Designing a helical minibinder against YciH

How does a small helical protein grip a surface lined with lysines and glycines? Lysine offers a charge, but it is flexible and well solvated by water, while glycine offers only backbone. Both are plentiful at this site, which spans helix, strand and loop on the stress response translation initiation inhibitor YciH from a Planctomycetota bacterium.

The target sequence: MGIVWDSESGQACPLCRRPVKSCRCVRTPVQPDTDGIVRLRIEKGGRKGKTVTVVTGLPVDGLRDLVKALKKRCGTGGSVKDTQVEFQGDHRDVIRAELVQRGLIVRG

The starting binder, 82 residues long: SDEIDDLIQELNDVNAAAFNAQGELEKVPTERNKRKEDALDRLMERIKAVARAAKAGKIKDPEELARKVRSYRRELKRILNS

Predicted starting complex, target first:
Amino acid sequence: MGIVWDSESGQACPLCRRPVKSCRCVRTPVQPDTDGIVRLRIEKGGRKGKTVTVVTGLPVDGLRDLVKALKKRCGTGGSVKDTQVEFQGDHRDVIRAELVQRGLIVRG
Amino acid sequence: SDEIDDLIQELNDVNAAAFNAQGELEKVPTERNKRKEDALDRLMERIKAVARAAKAGKIKDPEELARKVRSYRRELKRILNS
Repeated sequence: MGIVWDSESGQACPLCRRPVKSCRCVRTPVQPDTDGIVRLRIEKGGRKGKTVTVVTGLPVDGLRDLVKALKKRCGTGGSVKDTQVEFQGDHRDVIRAELVQRGLIVRG
Repeated sequence: SDEIDDLIQELNDVNAAAFNAQGELEKVPTERNKRKEDALDRLMERIKAVARAAKAGKIKDPEELARKVRSYRRELKRILNS
């Protein structure tokens, strides 16, 4: 790991092997509590009391495609915000089923 | 059909953008922003109703649905710029 990162033009990411300047790897501040577990929770009180399903701990690899699939399964709006993905309404059962089918460990 | 399914996803994406914008507006609770939040609520309810109708097969003409998608996108921009 360190050898690959240090010995090339000094610019390759040790995780994704892309140039450091174009790397979108996990060194971003998102997902600081990633222990391999996806967590679901419900938030209320904001957005005029609407229920929001909040998902944290999603894998960075393939995130856009995963979120697209989750939006389709939920049939509603959703967005990626900072360190978490949010879906309007309570969709925990549907989201859990999709994530477990993909081999992810889910709590919530 | 695939075309209708794609348009339903476009509706969901417009709804998601409205929902995200509403969350940002709540962080700065001015009277103007509260009016925008209310307008976004009304837009989102209309989008959801159309998406449900399309999913149930009640809207069969893809061009009719596409026109609604374009109209809701314009309305979203109008609300946010108001």

None of these binders has been made or assayed, so every structure and binding effect here is a prediction. Each mutant carries edits to the binder and is compared with the baseline, the best design so far. The first baseline is the starting binder, which has no reliable modelled pose.

The first mutant changes phenylalanine 19 to tryptophan in helix 1 and alanine 49 to glutamate in helix 2, and it underperforms in silico. Neither the larger ring nor the added charge produces a credible pose, so contacts cannot explain the decline.

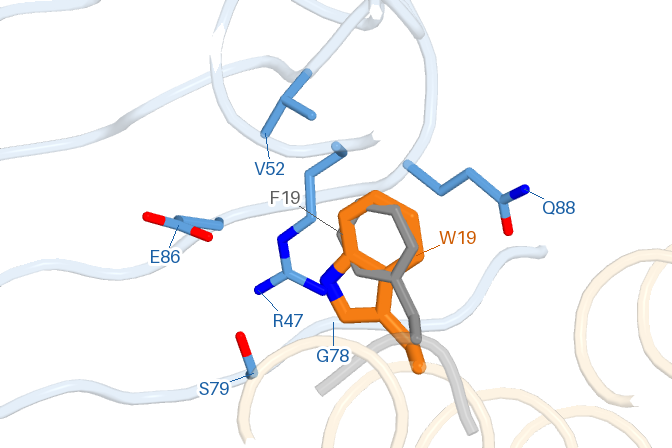
Phenylalanine 19 to tryptophan, with the old side chain gray, the new one orange and target residues, including Val52 and Gln88, blue. Each close-up shows one of several predicted models, with close polar atoms joined by dashes; the text follows the consensus of the predictions, so the two can differ.

With phenylalanine 19 to leucine and, in helix 2, aspartate 38 to glutamine, predicted binding is weaker. Removing a ring and a charge leaves the pose unresolved, and the starting binder remains the baseline.

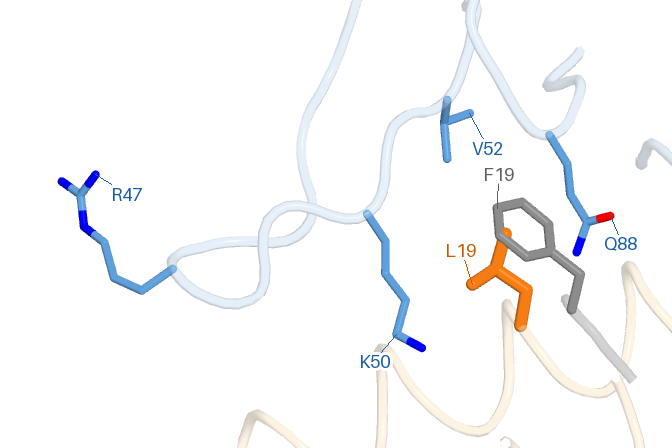
Phenylalanine 19 to leucine, with the target's Arg47, Lys50, Val52 and Gln88.

Alanine 16 to phenylalanine and asparagine 20 to glutamate, both in helix 1, are together predicted to stabilize the complex. A defined pose appears. Phe16 lies against the target's Gly77, Gly78, Ser79, Glu86 and Gln88; glycines leave backbone exposed, which plausibly suits a flat ring. Glu20 forms a salt bridge with the target's Lys81, although the like charge of its Glu86 is close. The two edits share the credit, and this mutant becomes the baseline.

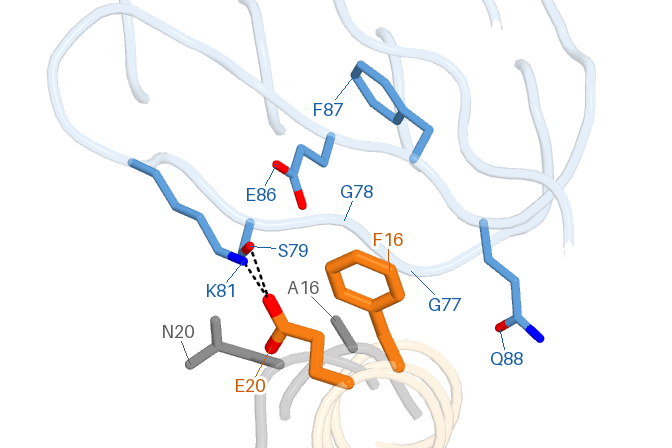
Alanine 16 to phenylalanine and asparagine 20 to glutamate, with the target's Gly77, Gly78, Ser79, Lys81 and Glu86.

Computed binding goes down sharply with asparagine 12 to glutamine, asparagine 15 to phenylalanine, phenylalanine 19 to leucine and glutamate 37 to threonine. In the baseline, Asn12 rests on the target's Thr76, Asn15 hydrogen bonds to its Gln88, Phe19 covers its Lys50, Val52 and Gln88, and Glu37 in helix 2 pairs with its Arg47. With all of these disturbed the pose dissolves, and no single edit can be blamed.

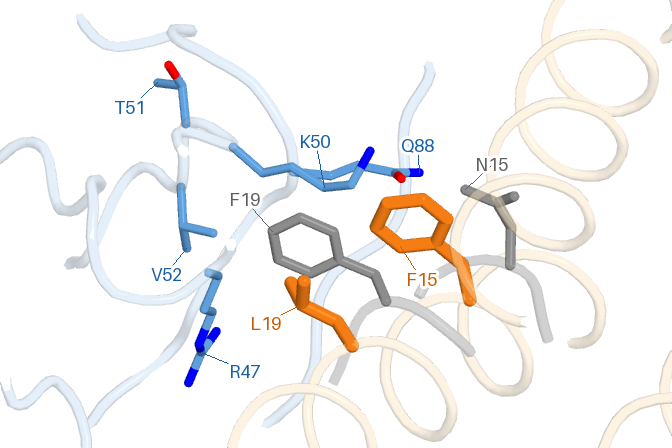
Phenylalanine 19 to leucine and asparagine 15 to phenylalanine, with the target's Lys50, Val52 and Gln88.

A mutant with phenylalanine 16 to isoleucine and aspartate 41 to glycine underperforms badly in silico. It has no dependable pose. Branched isoleucine may cover the target's glycines less well than a ring. Asp41 has no lasting target contact, but glycine there could loosen helix 2.

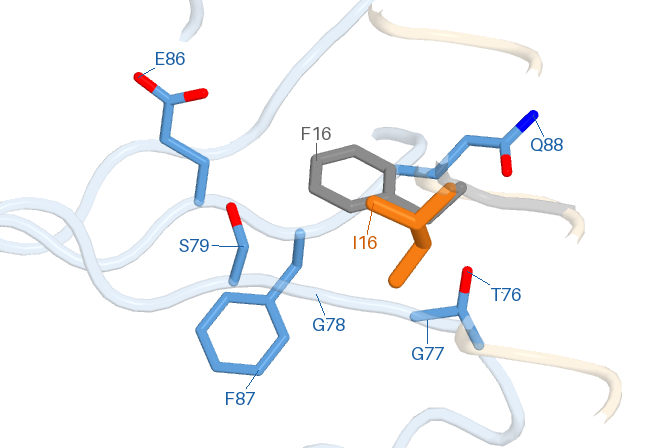
Phenylalanine 16 to isoleucine, overlaid on the baseline pose by the target's Gly77, Gly78 and Ser79.

Aspartate 13 to serine, phenylalanine 16 to valine, glutamate 20 to phenylalanine and glutamine 22 to proline are predicted to destabilize the complex greatly. These edits remove the ring, the salt bridges from Asp13 and Glu20 to the target's Lys71 and Lys81, and Gln22's hydrogen bond to its Lys50. Proline may also distort helix 1. No trustworthy pose remains.

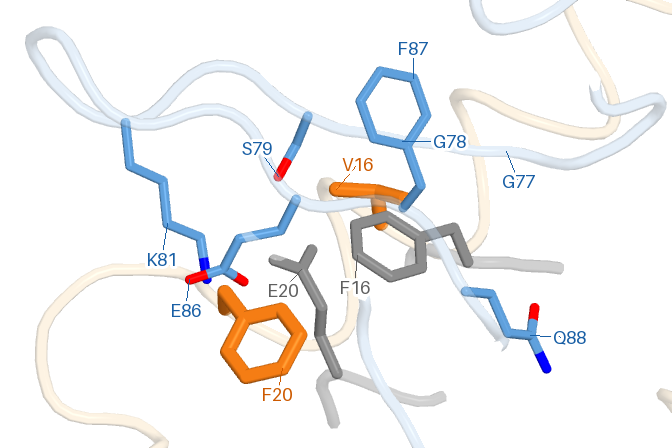
Phenylalanine 16 to valine and glutamate 20 to phenylalanine, overlaid on the baseline pose by the target's Gly78, Ser79 and Lys81.

Predicted binding is weaker with asparagine 15 to leucine and glutamate 20 to aspartate. The binder shifts: Leu15 meets the target's Thr76 in place of the hydrogen bond to Gln88, and the shorter Asp20 meets its Ser79 instead of Lys81. The binder's Phe16 and Phe19 gain contacts, but its Asp6, Gln9 and Asn12 lose theirs with the target's Lys68, Lys71 and Thr76. The new packing apparently does not repay these losses.

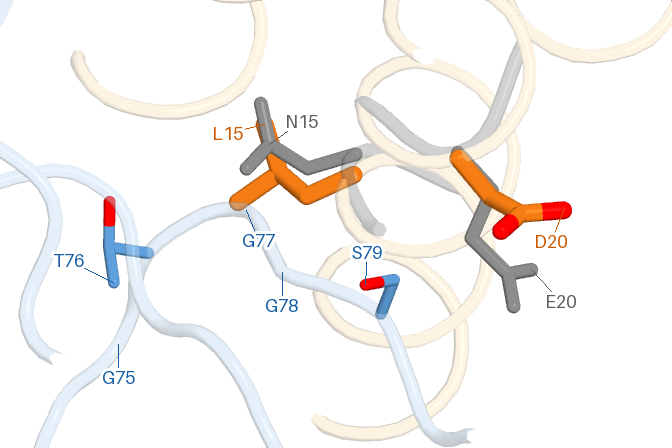
Glutamate 20 to aspartate and asparagine 15 to leucine, with the old binder overlaid on the new pose by the target's Thr76 and Ser79.

When aspartate 13 goes to proline and glutamate 20 to lysine, computed binding falls steeply. Both acids had paired with target lysines, and the pose is now undefined. Proline probably strains helix 1, while Lys20 would face the like charge of the target's Lys81.

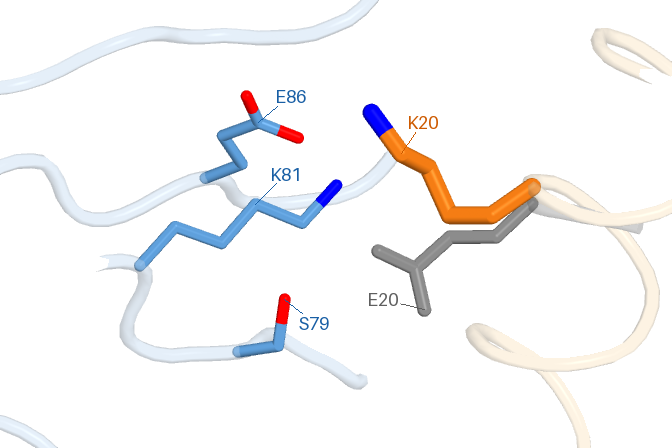
Glutamate 20 to lysine, overlaid on the baseline pose by the target's Ser79, Lys81 and Glu86.

Phenylalanine 16 to lysine with glutamate 37 to aspartate gives much weaker predicted binding. No clear pose survives. Lysine brings a flexible, charged chain to the patch the ring covered, and the shorter Asp37 may not reach the target's Arg47.

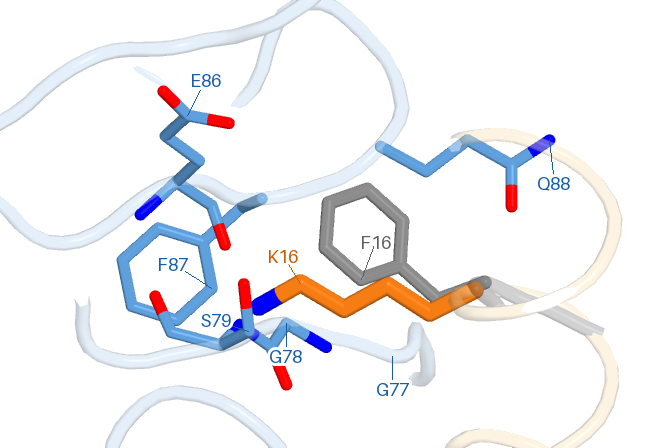
Phenylalanine 16 to lysine, overlaid on the baseline pose by the target's Gly77, Gly78, Glu86 and Gln88.

The mutant combining asparagine 12 to aspartate, aspartate 13 to glutamate, phenylalanine 19 to valine and methionine 44 to isoleucine underperforms by a wide margin in silico. Its pose is uncertain. Met44 in helix 2 only grazed the target's Gln88, so likelier causes are the smaller side chain over its Val52 or the altered charge and reach near its Thr76 and Lys71.

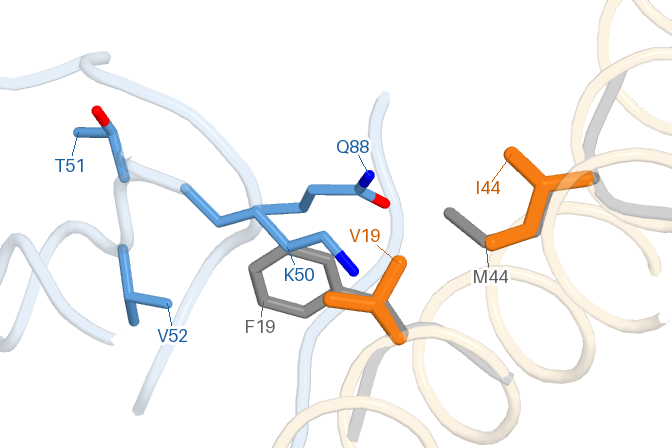
Phenylalanine 19 to valine and methionine 44 to isoleucine, overlaid on the baseline pose by the target's Lys50, Val52 and Gln88.

Glutamine 9 to glutamate and glutamine 22 to phenylalanine leave computed binding about level. Glu9 keeps the packing against the target's Lys71 and adds salt bridges to Lys68 and Lys71, while Phe22 gives up the hydrogen bond to its Lys50 and merely brushes Lys48. Gain and loss may cancel, or both may be small. The baseline stands.

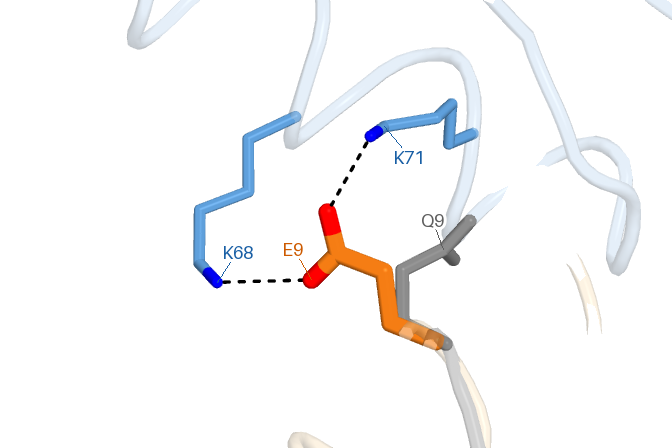
Glutamine 9 to glutamate, with the old binder overlaid on the new pose by the target's Lys68 and Lys71.

With glutamine 9 to asparagine and glutamate 37 to alanine, predicted binding is much stronger. Where Gln9 leaned on the target's Lys71, the shorter Asn9 hydrogen bonds to the backbone of its Lys68, and the binder's Asp5 now packs against its Lys72. Backbone is less mobile than a lysine tip and may make a firmer anchor. Ala37 has no steady contact, so the old salt bridge to the target's Arg47 is dispensable here. Both edits enter the baseline, their separate shares unknown.

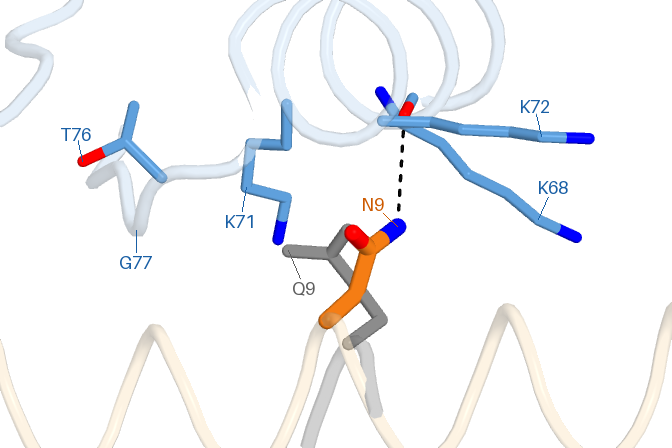
Glutamine 9 to asparagine, with the target's Lys68, Lys71 and Lys72.

Phenylalanine 16 to histidine and glutamate 20 to glutamine are predicted to destabilize the complex severely. The pose becomes unreliable. Histidine is flat but smaller and more polar than phenylalanine, and glutamine keeps glutamate's length without the charge that paired with the target's Lys81, so similar shapes seem insufficient.

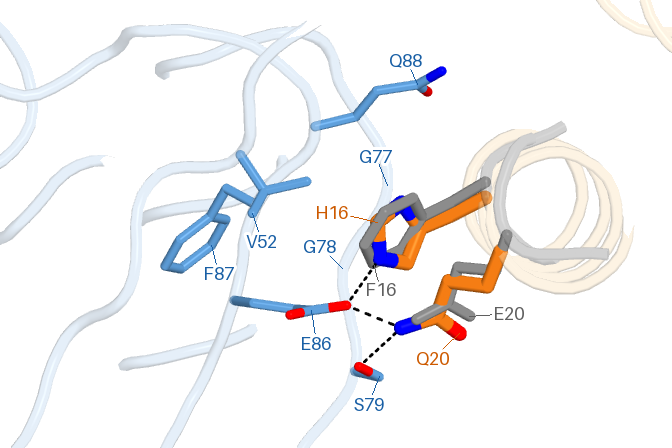
Phenylalanine 16 to histidine and glutamate 20 to glutamine, with the target's Gly77, Gly78, Ser79 and Glu86.

Computed binding goes down with glutamine 22 to aspartate and glutamate 26 to asparagine, both in helix 1. Gln22 makes only light contact with the target's Lys50 in this baseline, and Asp22 gains salt bridges to Lys50 and Arg47. However, Glu26 held the target's Arg47 by packing, a salt bridge and a backbone hydrogen bond, whereas Asn26 hardly reaches it. That loss may outweigh the new ion pairs.

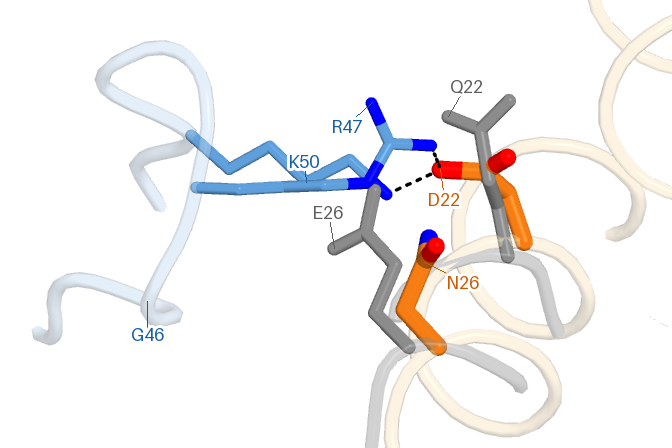
Glutamine 22 to aspartate and glutamate 26 to asparagine, with the target's Arg47 and Lys50.

A mutant with asparagine 12 to histidine and glutamine 22 to glutamate underperforms heavily in silico. His12 keeps the contact with the target's Thr76 and adds packing and a backbone hydrogen bond at Gly75, while the binder's Glu22 and Asp41 both pair with the target's Lys50. Yet Asp13 loses a hydrogen bond to the backbone of the target's Gly78, and Phe16 loses touch with its Glu86. The added contacts may come at the expense of the central fit.

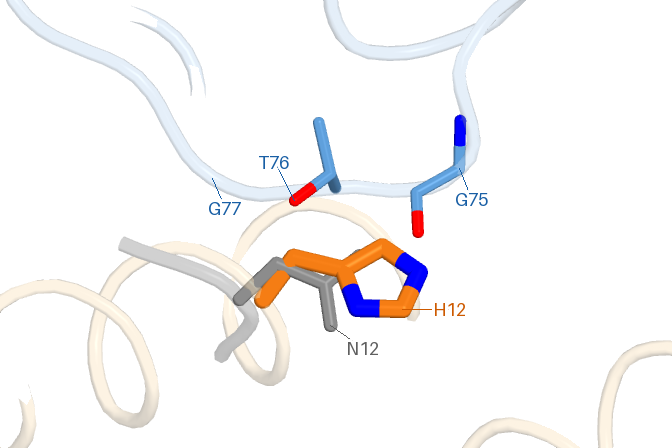
Asparagine 12 to histidine, with the target's Gly75, Thr76 and Gly77.

Predicted binding is far weaker after phenylalanine 16 to methionine and phenylalanine 19 to tyrosine. Met16 covers much the same patch, exchanging the target's Gln88 for Phe87, but Tyr19 keeps only its Lys50 and leaves Val52 and Gln88. Methionine's flexibility or tyrosine's polar hydroxyl could be responsible.

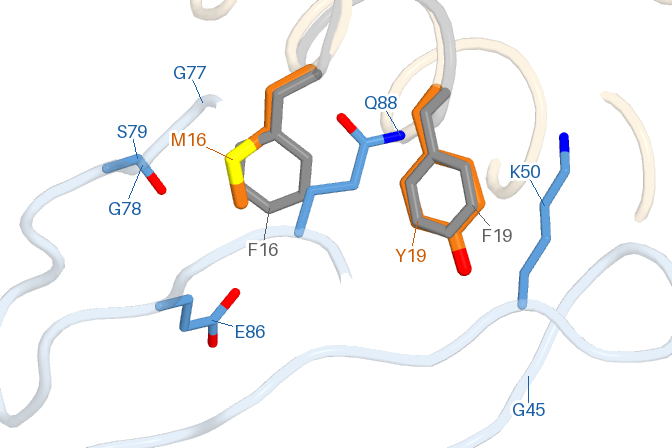
Phenylalanine 16 to methionine and phenylalanine 19 to tyrosine, with the target's Lys50, Gly78 and Gln88.

Aspartate 6 to histidine, asparagine 9 to serine, phenylalanine 19 to tryptophan and glutamine 22 to methionine send computed binding far down. No convincing pose is found. The binder's Asp6 and Asn9 held the target's Lys68 by its side chain and backbone respectively, and both are replaced, while tryptophan may be too bulky by its Val52.

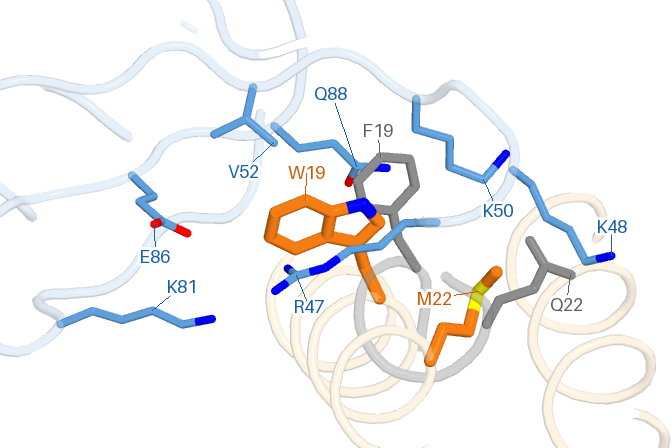
Phenylalanine 19 to tryptophan and glutamine 22 to methionine, with the target's Lys50, Val52 and Gln88.

Asparagine 9 to glutamine with aspartate 13 to histidine is predicted to destabilize the complex markedly. The pose is lost, along with Asn9's bond to the target's Lys68 backbone and Asp13's links to its Lys71 and Gly78. An earlier baseline docked with Gln9, which casts suspicion on His13 without isolating it.

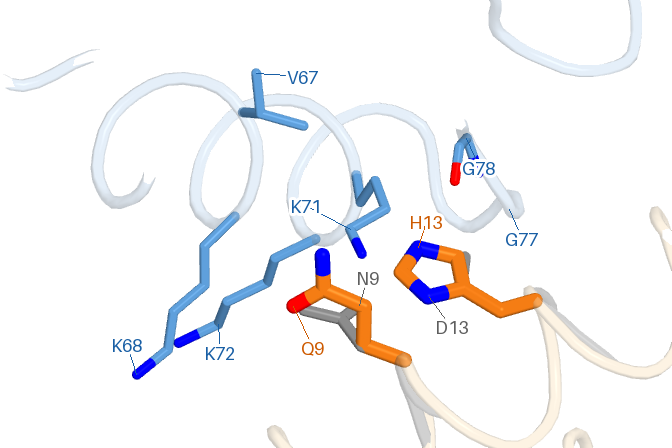
Aspartate 13 to histidine and asparagine 9 to glutamine, overlaid on the baseline pose by the target's Lys68, Lys71 and Gly78.

The mutant with alanine 17 to leucine, glutamate 45 to arginine, valine 69 to arginine and lysine 77 to arginine outperforms the baseline in silico. The pose shifts, and Leu17 in helix 1 just brushes the target's Val4. Positions 45 in helix 2 and 69 and 77 in helix 3 have no steady target contact before or after, so the edited residues' contacts do not explain the gain. All four edits are kept.

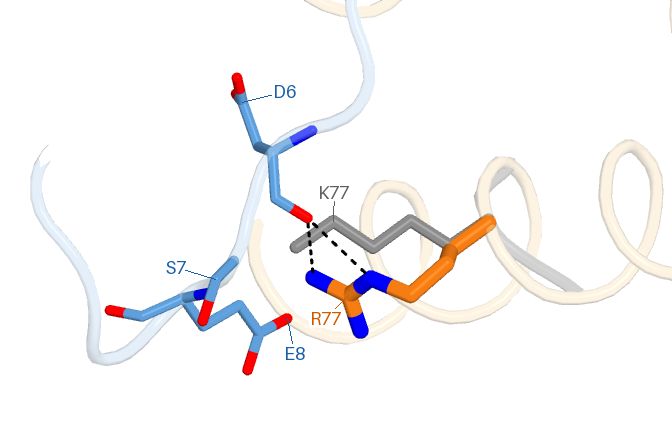
Lysine 77 to arginine, with the old binder overlaid on the new pose by the target's Asp6, Ser7 and Glu8.

This mutant is the best design overall, with a confidently modelled interface and far stronger predicted binding than the start. It carries Asn9, Phe16, Leu17, Glu20, Ala37, Arg45, Arg69 and Arg77.

Its sequence: SDEIDDLINELNDVNFLAFEAQGELEKVPTERNKRKADALDRLMRRIKAVARAAKAGKIKDPEELARKRRSYRRELRRILNS

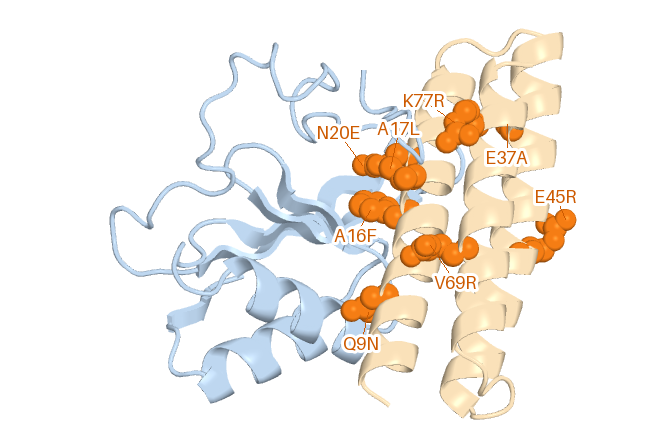
The final complex, with the target pale blue, the binder pale orange and side chains that differ from the start as orange spheres.

For this target, the predictions favor an interface carried by helix 1, though grouped edits make each preference an inference. At its center they favor phenylalanine at binder position 16, over the target's Gly77 to Ser79, and at 19, against its Lys50, Val52 and Gln88. Around these rings they favor acids: the binder's Asp5, Asp6, Asp13 and Glu20 pair with the target's Lys72, Lys68, Lys71 and Lys81 respectively.

Neutral amides complete the fit. The binder's Asn9 bonds to the backbone of the target's Lys68 and Lys72, Asn12 rests on its Thr76, Asn15 bonds to its Gln88, and Gln22 to its Lys50. From helix 3, the unedited Arg73 pairs with the target's Asp6.

The predictions disfavor replacing either phenylalanine, even with a similar residue, putting proline in helix 1, and changing the charge or length of the acids at 13 and 20. They also warn against adding salt bridges at the expense of existing packing and backbone hydrogen bonds.